Substitutions in a minibinder against an Ignavibacteria sigma factor

The target is an RNA polymerase sigma factor from Ignavibacteria, possibly a single domain of it. The site spans several helices and adjoining loops, where hydrophobic side chains lie among many lysines and arginines. All structures and outcomes here are model predictions, and none has been checked by experiment.

Target sequence: MLKQIKYKSLIKQLKNKIFSYALFMVNNRMDAEDITQEVFIKLWNNFENINLKKAKSWLLSSTHNLSIDYIRKRKNIMSDTMKINENKTSKDPNIMVDPEISYKRNLLKERINNSIKKLPDNLKSVFVLYEIEGFKYKEISKALDVPINSVKVYLLRARKKLQEDLREFRYEN

Starting binder, 81 residues: DDDDDDDNLEENADEKLNAFAIAVELYYSGLDIPDDDDDDDDDDGEDMSFMQRVLKALKKQIKKTGNPILKAIYEFLKSFL

Predicted structure:
């Protein structure tokens, strides 16, 4: 009973990370929902008693591969669909914040999001998984089927590209 | 199909981006964040992520000042790791 409640909570958290990763990769809410639903249905149908460690690795790899497929399918669609909430600060401790500070926060958030979108897919994957979703090098290496040294190199390149873009943003603002 | 509306998955993804933006703001506000990506990582040999480095620096600042606003920001950012 308590064990089942914990397991359900962990699966929910993993679904959150899977959806978030897919959303960052495909930049389309409905596509990210479809990807998430598809990988969890496949997990449920193909594994009777999968443990969480194997589920995590498999889901991440499957989500990545499916996201790449969706990107290729949608490359003729030029819309930015990731929602950026201009005045939404739901759990932000600065809820009594000056409207000008909220506006500047949203500008920075938009610039960061656009900088991530501009990353090549291999750099984007590693950056989002490591810096945003908090996965470990080993987990990323296994899910993307790349050596750990490549994960580190891709991360370094991704960080450099974002730092350069954010430096320009700060200079302009 | 697991339709879990109580999470609002898109809003959670936006909150992660907001958390990262807050960390960037702290960095540019002059928080003393180590630039060394290879800082002594005694936890499984992992380097620290940007968010982890910001949290470490913030914890140091909280210890110095006792500022409850910084502590609230620390707890908020930590919740995404």
């Amino acid at each position: 009973m308590l064990k089942q409640i914990k397991y359900k909570s962990l699966i929910k958290q993993l679904k959150n990370k899977i959806f978030s990763y897919a959303l960052f990769m495909v930049n389309n809410r409905m596509d990210a929902e479809d990807i998430t639903q598809e990988v969890f249905i496949k997990l449920w149908n193909n594994f009777e008693n999968i443990n969480l460690k194997k589920a995590k690795s498999w889901l991440l790899s499957s989500t990545h591969n499916l996201s790449i497929d969706y990107i290729r399918k949608r490359k003729n669609i030029m819309s930015d669909t990731m929602k950026i909430n201009e005045n939404k600060t739901s759990k932000d401790p600065n809820i009594m914040v000056d409207p000008e500070i909220s506006y500047k926060r949203n500008l920075l958030k938009e610039r960061i999001n656009n900088s991530i979108k501009k990353l090549p897919d291999n750099l984007k994957s590693v950056f989002v998984l490591y810096e945003i979703e908090g996965f470990k090098y080993k987990e990323i290496s296994k899910a993307l089927d790349v050596p750990i040294n490549s994960v580190k190199v891709y991360l370094l390149r991704a960080r450099k590209k974002l730092q350069e873009d954010l430096r320009e943003f700060r200079y302009e603002n | 199909d697991d339709d879990d509306d109580d999470d609002n998955l898109e809003e959670n993804a936006d909150e992660k981006l907001n958390a990262f933006a807050i960390a960037v703001e702290l960095y540019y506000s002059g928080l003393d964040i180590p630039d060394d990506d290879d800082d002594d990582d005694d936890d499984d040999g992992e380097d620290m992520s940007f968010m982890q480095r910001v949290l470490k620096a913030l914890k140091k600042q909280i210890k110095k000042t006792g500022n409850p606003i910084l502590k609230a920001i620390y707890e908020f950012l930590k919740s995404f790791l």

The binder meets the target mainly through its first helix and the acidic loop that follows. Substitutions always refer to the binder, and each variant is made from and compared with the best design so far.

The first variant combines D6P, E11Q and D36E, and predicted affinity rises. Binder position 6 trades a salt bridge with target Lys12 for proline packing against Glu33, while Gln11 has no steady contact. The longer Glu36 reaches target Arg159, and binder Asp4 and Asp7 gain salt bridges to target Lys15 and Arg29. The new charge pairs may help, though no substitution is isolated. All three are carried forward.

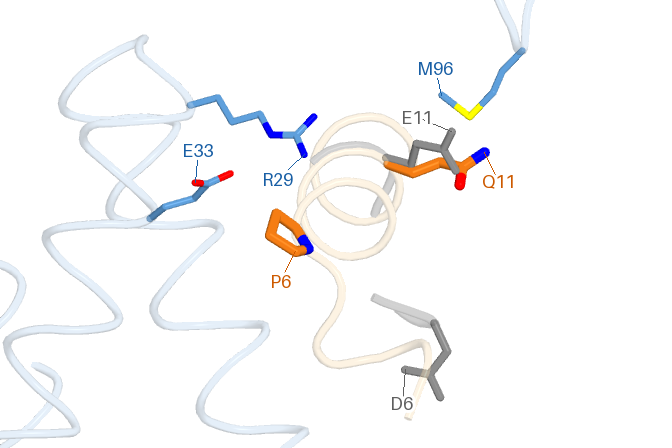
D6P and E11Q near target Arg29, Glu33 and Met96, with the old binder laid onto the new pose, old side chains gray, new ones orange and target residues blue. Each close-up shows one of several predicted models, with close polar atoms joined by dashes; the description keeps to bonds found in a majority of the models.

With A13S, V24T, F50Y and M51Y, the design ranks far lower and has no reliable binding pose. Binder Ala13 originally packs against target Ser20, and Val24 against Leu108, Ile112 and Leu166. Threonine brings a hydroxyl into that hydrophobic patch, a plausible cost, although the new tyrosines beside target Glu131 could also contribute.

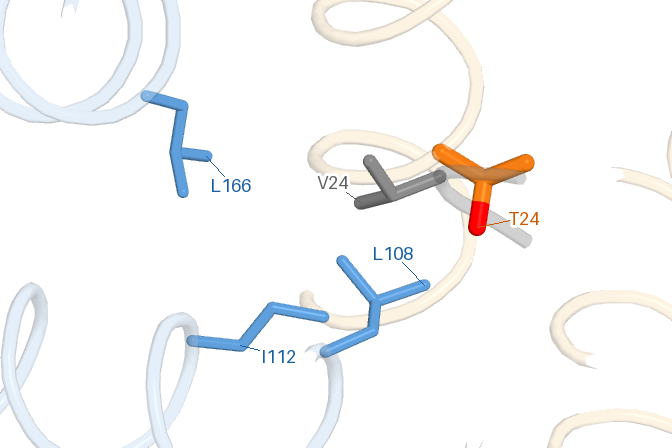
V24T with target Leu108, Ile112 and Leu166.

D3E, Y28M, D44P and E46K leave predicted affinity about level and are not kept. Binder Met28 gives up the tyrosine's hydrogen bond and packing with target Leu166 but still lies against Arg170, so the aromatic ring appears dispensable. The other three positions make little or no contact before or after.

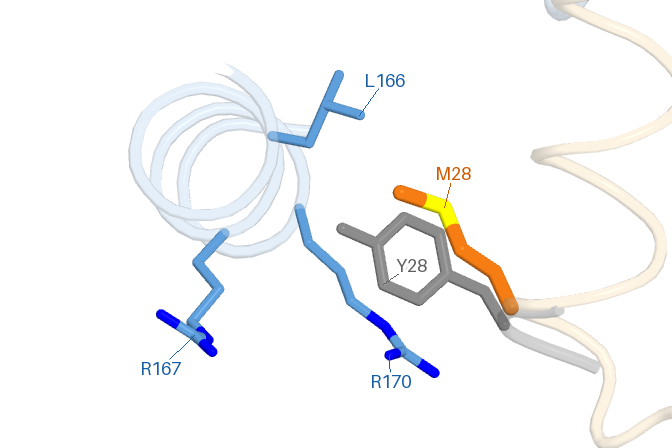
Y28M with target Leu166, Arg167 and Arg170.

A variant carrying L9I, D14F and E25D comes out far behind in the prediction, with no dependable pose. Phenylalanine removes the charge that pairs binder Asp14 with target Lys109. Isoleucine, branched close to the backbone, may fit poorly where binder Leu9 rests on target Asn16 and Phe19. Binder Glu25, which pairs with target Arg105, is shortened too, so the cause is unresolved.

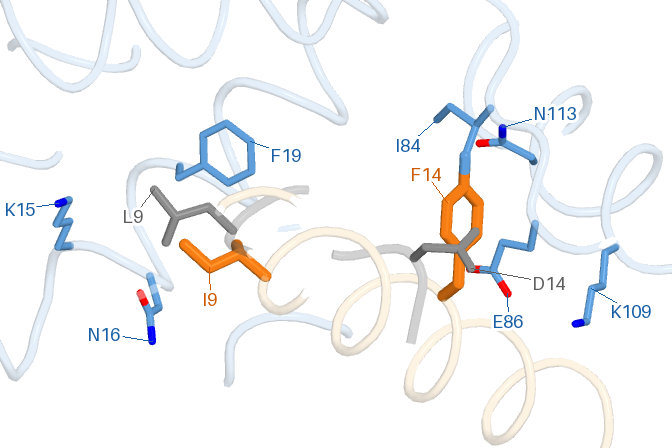
D14F and L9I near target Asn16, Phe19, Ile84 and Lys109.

For D14E, E25D and E36Q, the ranking is essentially unchanged, and the best design so far stands. Binder Glu14 and Asp25 keep the salt bridges to target Lys109 and Arg105, suggesting that charge matters more than length here and that E25D alone does not explain the preceding loss. Binder Gln36 loses the bridge to target Arg159 at no evident net cost, which argues against crediting the first gain to that bridge alone.

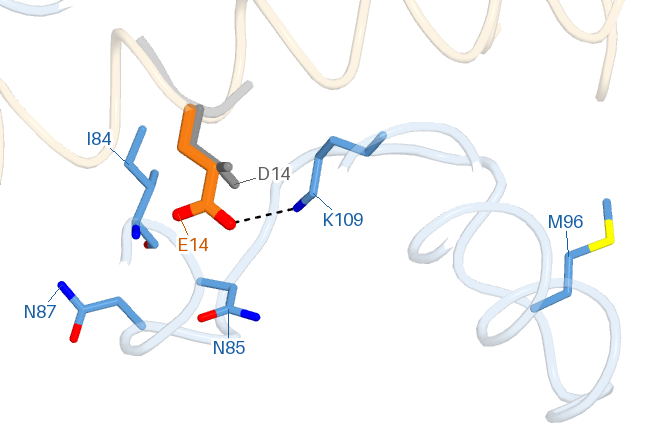
D14E with target Ile84, Asn85 and Lys109.

D1N, D7E, N18E and G45L together rank about the same and are not adopted. Binder Asn18 only grazes target Arg105 and Lys109, whereas Glu18 forms salt bridges with both and a hydrogen bond to Ser90. Meanwhile, binder positions 1 and 7 lose their bridges to target Lys12 and Arg29, so gains and losses may cancel.

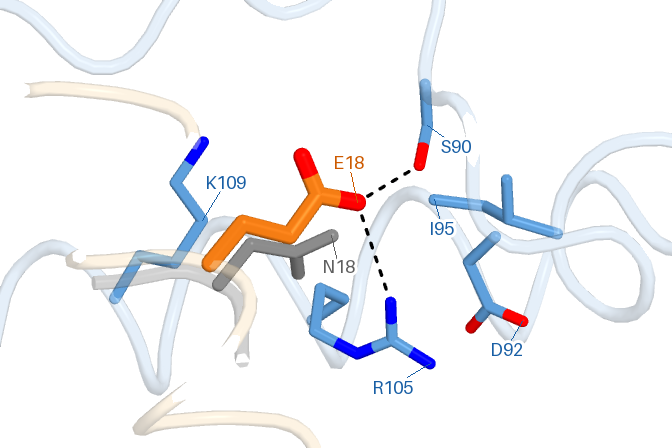
N18E with target Ser90, Arg105 and Lys109.

Predicted affinity falls sharply with D7E, L9V, L17I and S49G, and the pose becomes uncertain. Binder Leu17 normally nests among target Phe24, Lys109, Ile112 and Asn113, where isoleucine's different branching may not fit. Valine also shortens binder position 9, and glycine removes the side chain lying against target Tyr130. D7E, already tolerated once, is a less likely cause.

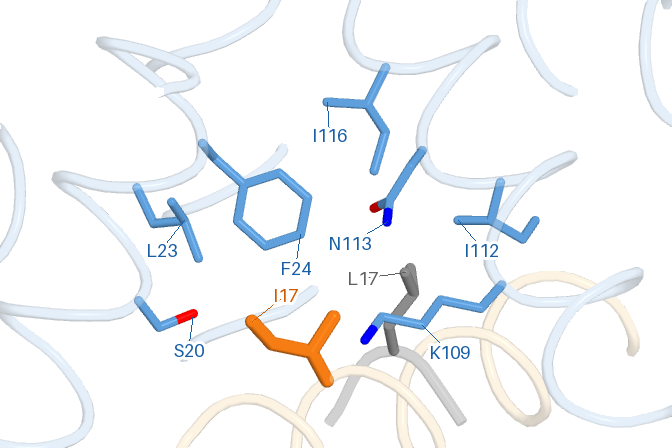
L17I with target Phe24, Lys109, Ile112 and Asn113.

The combination of I22E, E36L, D47N and R53V ranks far lower. Binder Glu22 gains a salt bridge to target Arg105, and Val53 removes a positive charge near Arg159, both seemingly favorable. However, binder Leu36 cannot pair with Arg159, and Asn47 loses the hydrogen bond and packing with target Tyr137. Since the bridge at position 36 was expendable earlier, the Tyr137 contact is the stronger suspect, though the first helix also loses some packing.

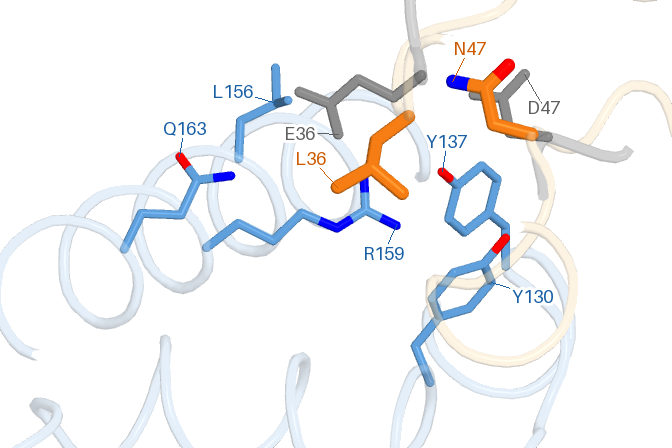
D47N and E36L with target Tyr130, Tyr137 and Arg159.

N18W, V24L, Y28L and F50R put the design far behind in the prediction, without a credible pose. Larger side chains at binder positions 18 and 24 may crowd the target helix bearing Leu108 and Lys109. Binder Phe50 bonds to target Glu131 through its backbone, so the contacts say little about the effect of arginine there.

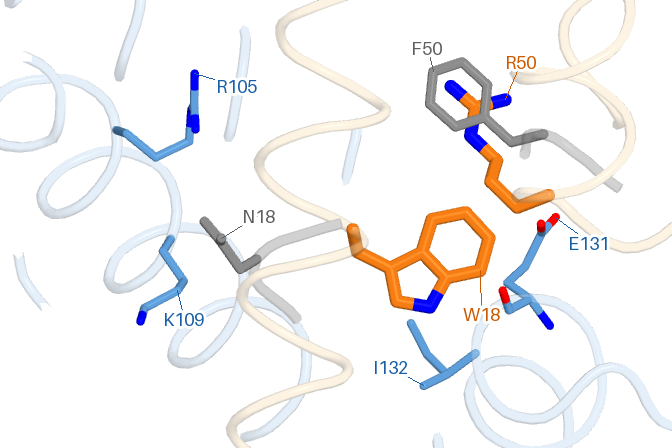
N18W and F50R near target Arg105, Lys109 and Glu131, with the variant laid onto the earlier design's pose.

When L17Y, D47Q and F50L are combined, predicted affinity falls steeply and no pose is well supported. Tyrosine places a bulky ring and a hydroxyl in binder Leu17's niche beside target Phe24 and Ile112. Glutamine lengthens and neutralizes the binder side chain that bonds to target Tyr137. Either could be damaging, as could the loss of the ring at position 50.

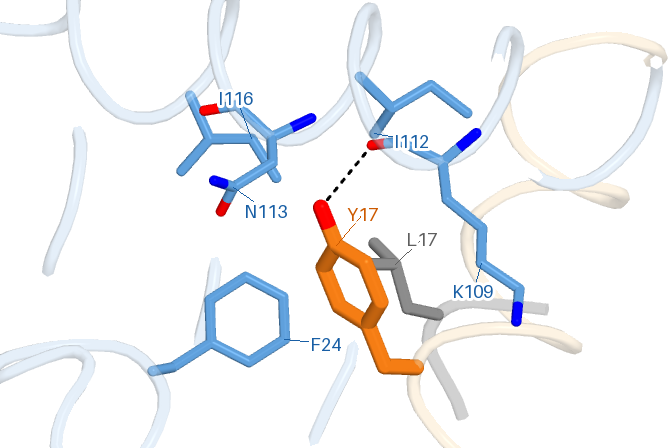
L17Y with target Phe24, Ile112 and Asn113.

The variant with L17E, Y28V and E36S ranks far lower, its placement on the target unresolved. Glutamate at binder position 17 could in principle pair with target Lys109, but burying a charge beside Phe24 and Ile112 is probably costly. Binder Val28 also offers less reach toward target Arg170, and Ser36 lacks the charge to pair with Arg159.

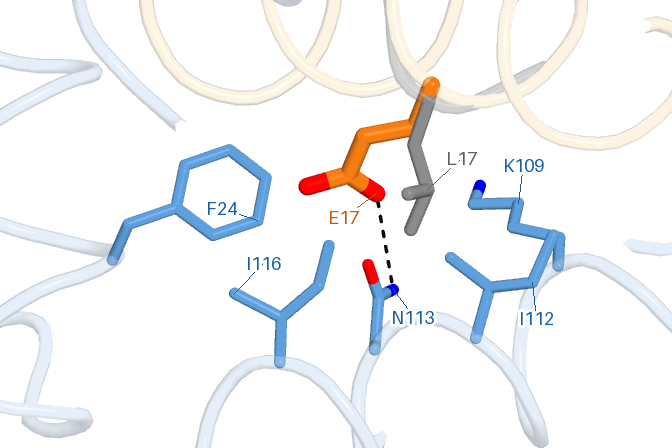
L17E with target Phe24, Lys109 and Ile112.

L17F, A21N and D47F also come out far behind in the prediction and yield no trustworthy pose. Phenylalanine keeps binder position 17 hydrophobic but may be too large. Asparagine adds polar bulk where binder Ala21 sits against target Leu108 and Lys109, and binder Phe47 cannot supply the side-chain hydrogen bond to target Tyr137.

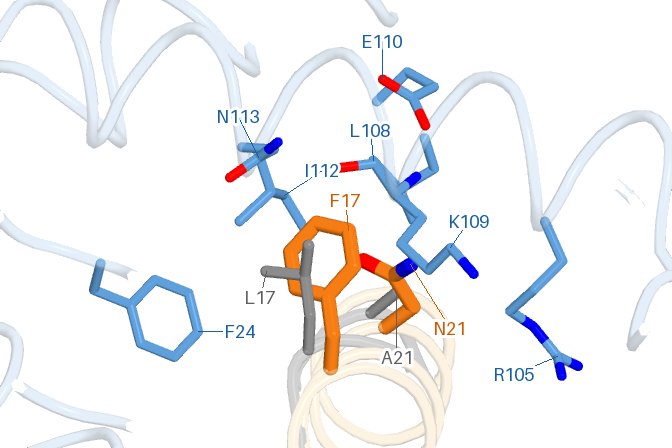
L17F and A21N near target Phe24, Leu108 and Lys109, with the variant laid onto the earlier design's pose.

With D1R, L9M, E25D and M51L, predicted affinity holds steady, and the best design so far is retained. Flexible binder Met9 preserves packing against target Asn16 and Phe19 and extends to Lys15. Binder Asp25 again pairs with target Arg105. Losing the salt bridge from binder position 1 to target Lys12 carries no apparent net penalty.

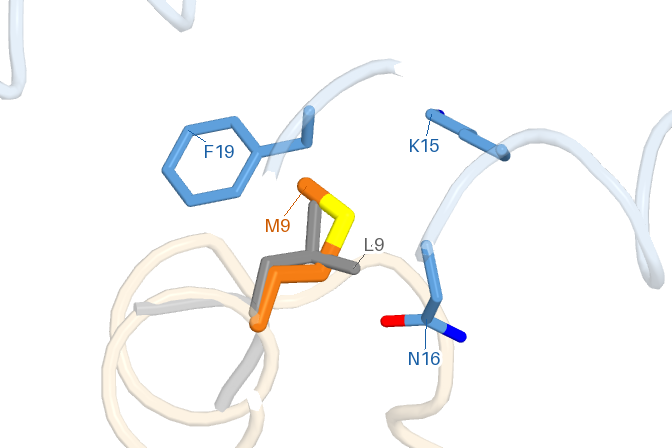
L9M with target Lys15, Asn16 and Phe19.

L9F, E10A and E25K rank lower. Binder Phe9 touches target Lys15 and Phe19 but leaves Asn16. Binder Ala10 loses the salt bridge to target Arg29, and Lys25 loses the one to Arg105 while bringing a like charge into that region. Removing acids from a basic surface is a reasonable explanation, although the ring at position 9 may share responsibility.

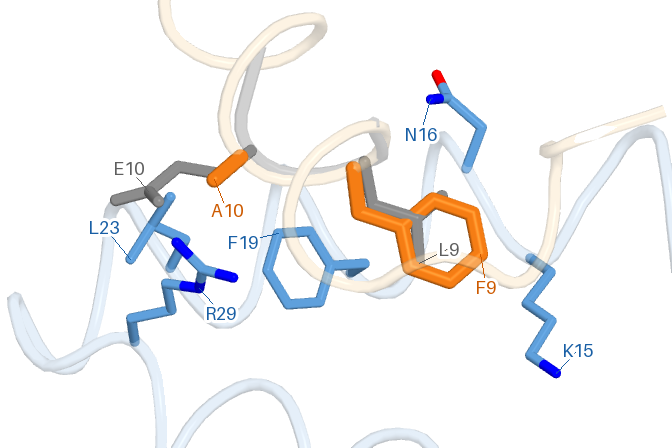
L9F and E10A with target Lys15, Phe19 and Arg29.

N18Q, D42E, M51I and I69E come out ahead in the prediction. Longer than asparagine, binder Gln18 hydrogen-bonds to target Asp92 and Lys109 and packs against Arg105 and Lys109. Its amide can both donate and accept hydrogen bonds, which suits these mixed charges. Binder Glu42 has no steady contact, while Ile51 and Glu69 only brush the target, so Gln18 is the likeliest contributor, though it is not tested alone. All four are carried forward.

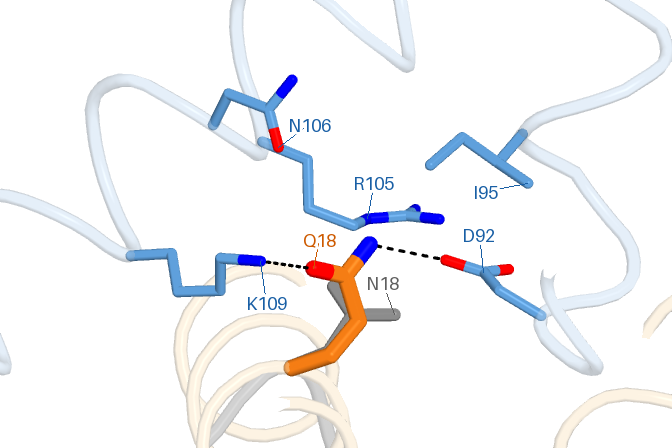
N18Q with target Asp92, Arg105 and Lys109.

Adding D14N, E25S, Y28I and S49L makes predicted affinity fall substantially. Binder Asn14 and Ser25 lose the salt bridges to target Lys109 and Arg105, and Ile28 scarcely reaches Arg170. Binder Leu49 still packs against target Tyr130 but loses its backbone hydrogen bond. Binder Gln18 and Ala21 also shed contacts, suggesting a general loosening of the first helix.

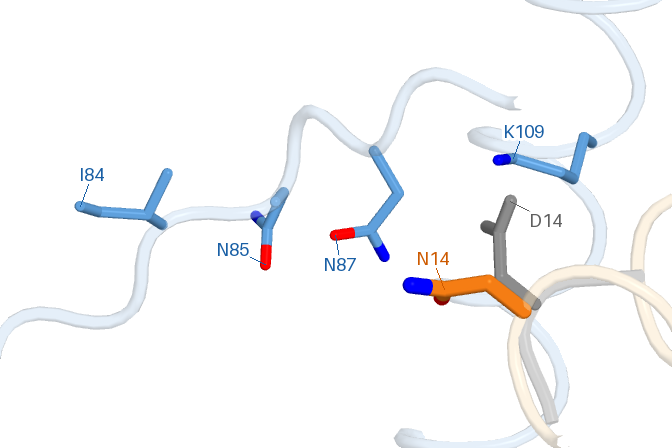
D14N with target Asn85, Asn87 and Lys109.

With D1Q, L9H and D47M, the design ranks lower. Binder His9 keeps its packing and adds a hydrogen bond to target Asn16. Binder Met47 packs against target Tyr137 and Lys152 but loses the hydrogen bond to Tyr137, and Gln18 loses its bond to Lys109. Because earlier replacements of binder Asp1 were tolerated, position 47 is a more plausible cause than position 1.

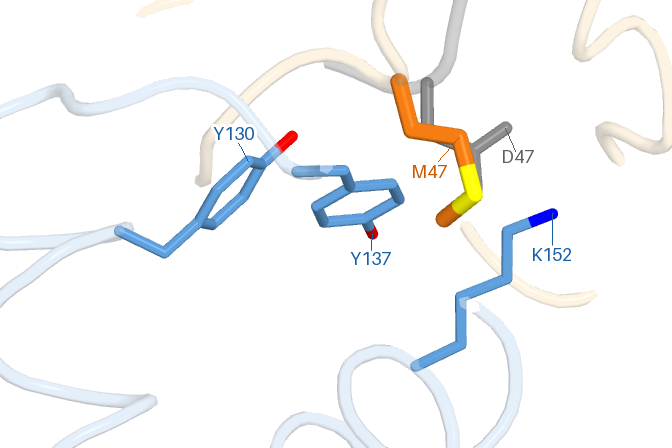
D47M with target Tyr130, Tyr137 and Lys152.

D14E, L17F, E36D and A72E come out far behind in the prediction, with no convincing pose. D14E was tolerated earlier, and Asp36 restores the starting residue. Suspicion therefore falls on the larger ring at binder position 17 and on the charge replacing binder Ala72, which packs against target Pro93.

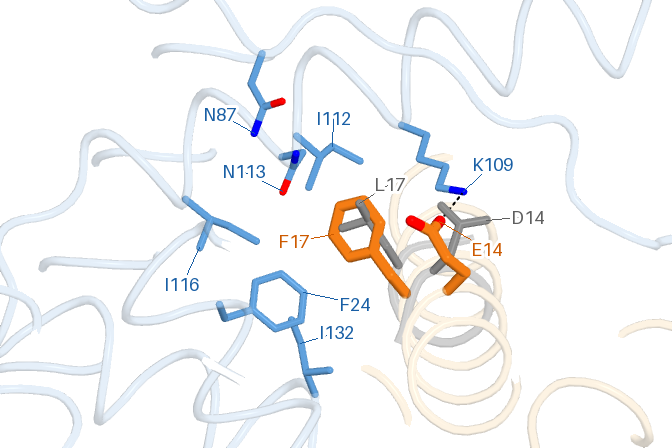
L17F and D14E with target Phe24, Lys109 and Ile112.

The best design overall carries D6P, E11Q, N18Q, D36E, D42E, M51I and I69E. It ranks far higher than the start, and its interface is predicted with confidence.

Final sequence: DDDDDPDNLEQNADEKLQAFAIAVELYYSGLDIPDEDDDDDEDDGEDMSFIQRVLKALKKQIKKTGNPELKAIYEFLKSFL

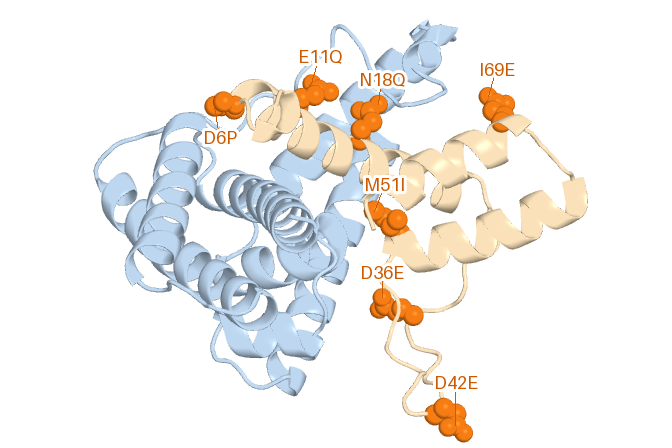
The final complex, with the target pale blue, the binder pale orange and side chains that differ from the start as orange spheres.

The predictions favor a first helix with a closely fitted hydrophobic face: binder Leu17 against target Phe24 and Ile112, Phe20 against Ile112, Phe127 and Ile132, and small Ala21 and Val24 against Leu108. Every variant altering position 17, 21 or 24 ranks far lower, always alongside other substitutions, while Phe20 is never varied. Binder position 9 accepts leucine or methionine, and position 28 tyrosine or methionine.

Around that face, the predictions favor acids at binder positions 10, 14 and 25, facing target Arg29, Lys109 and Arg105, with either length tolerated at 14 and 25. Glutamine suits position 18. Binder Lys16, also never varied, pairs with target Glu133. Farther along, the preferred residues are binder Asp47, bonded to target Tyr137, and Phe50, although the contacts do not explain the preference for that ring. On this evidence, the changes to avoid are reshaping or adding polarity to the hydrophobic face, neutralizing or reversing those acids, and replacing Asp47.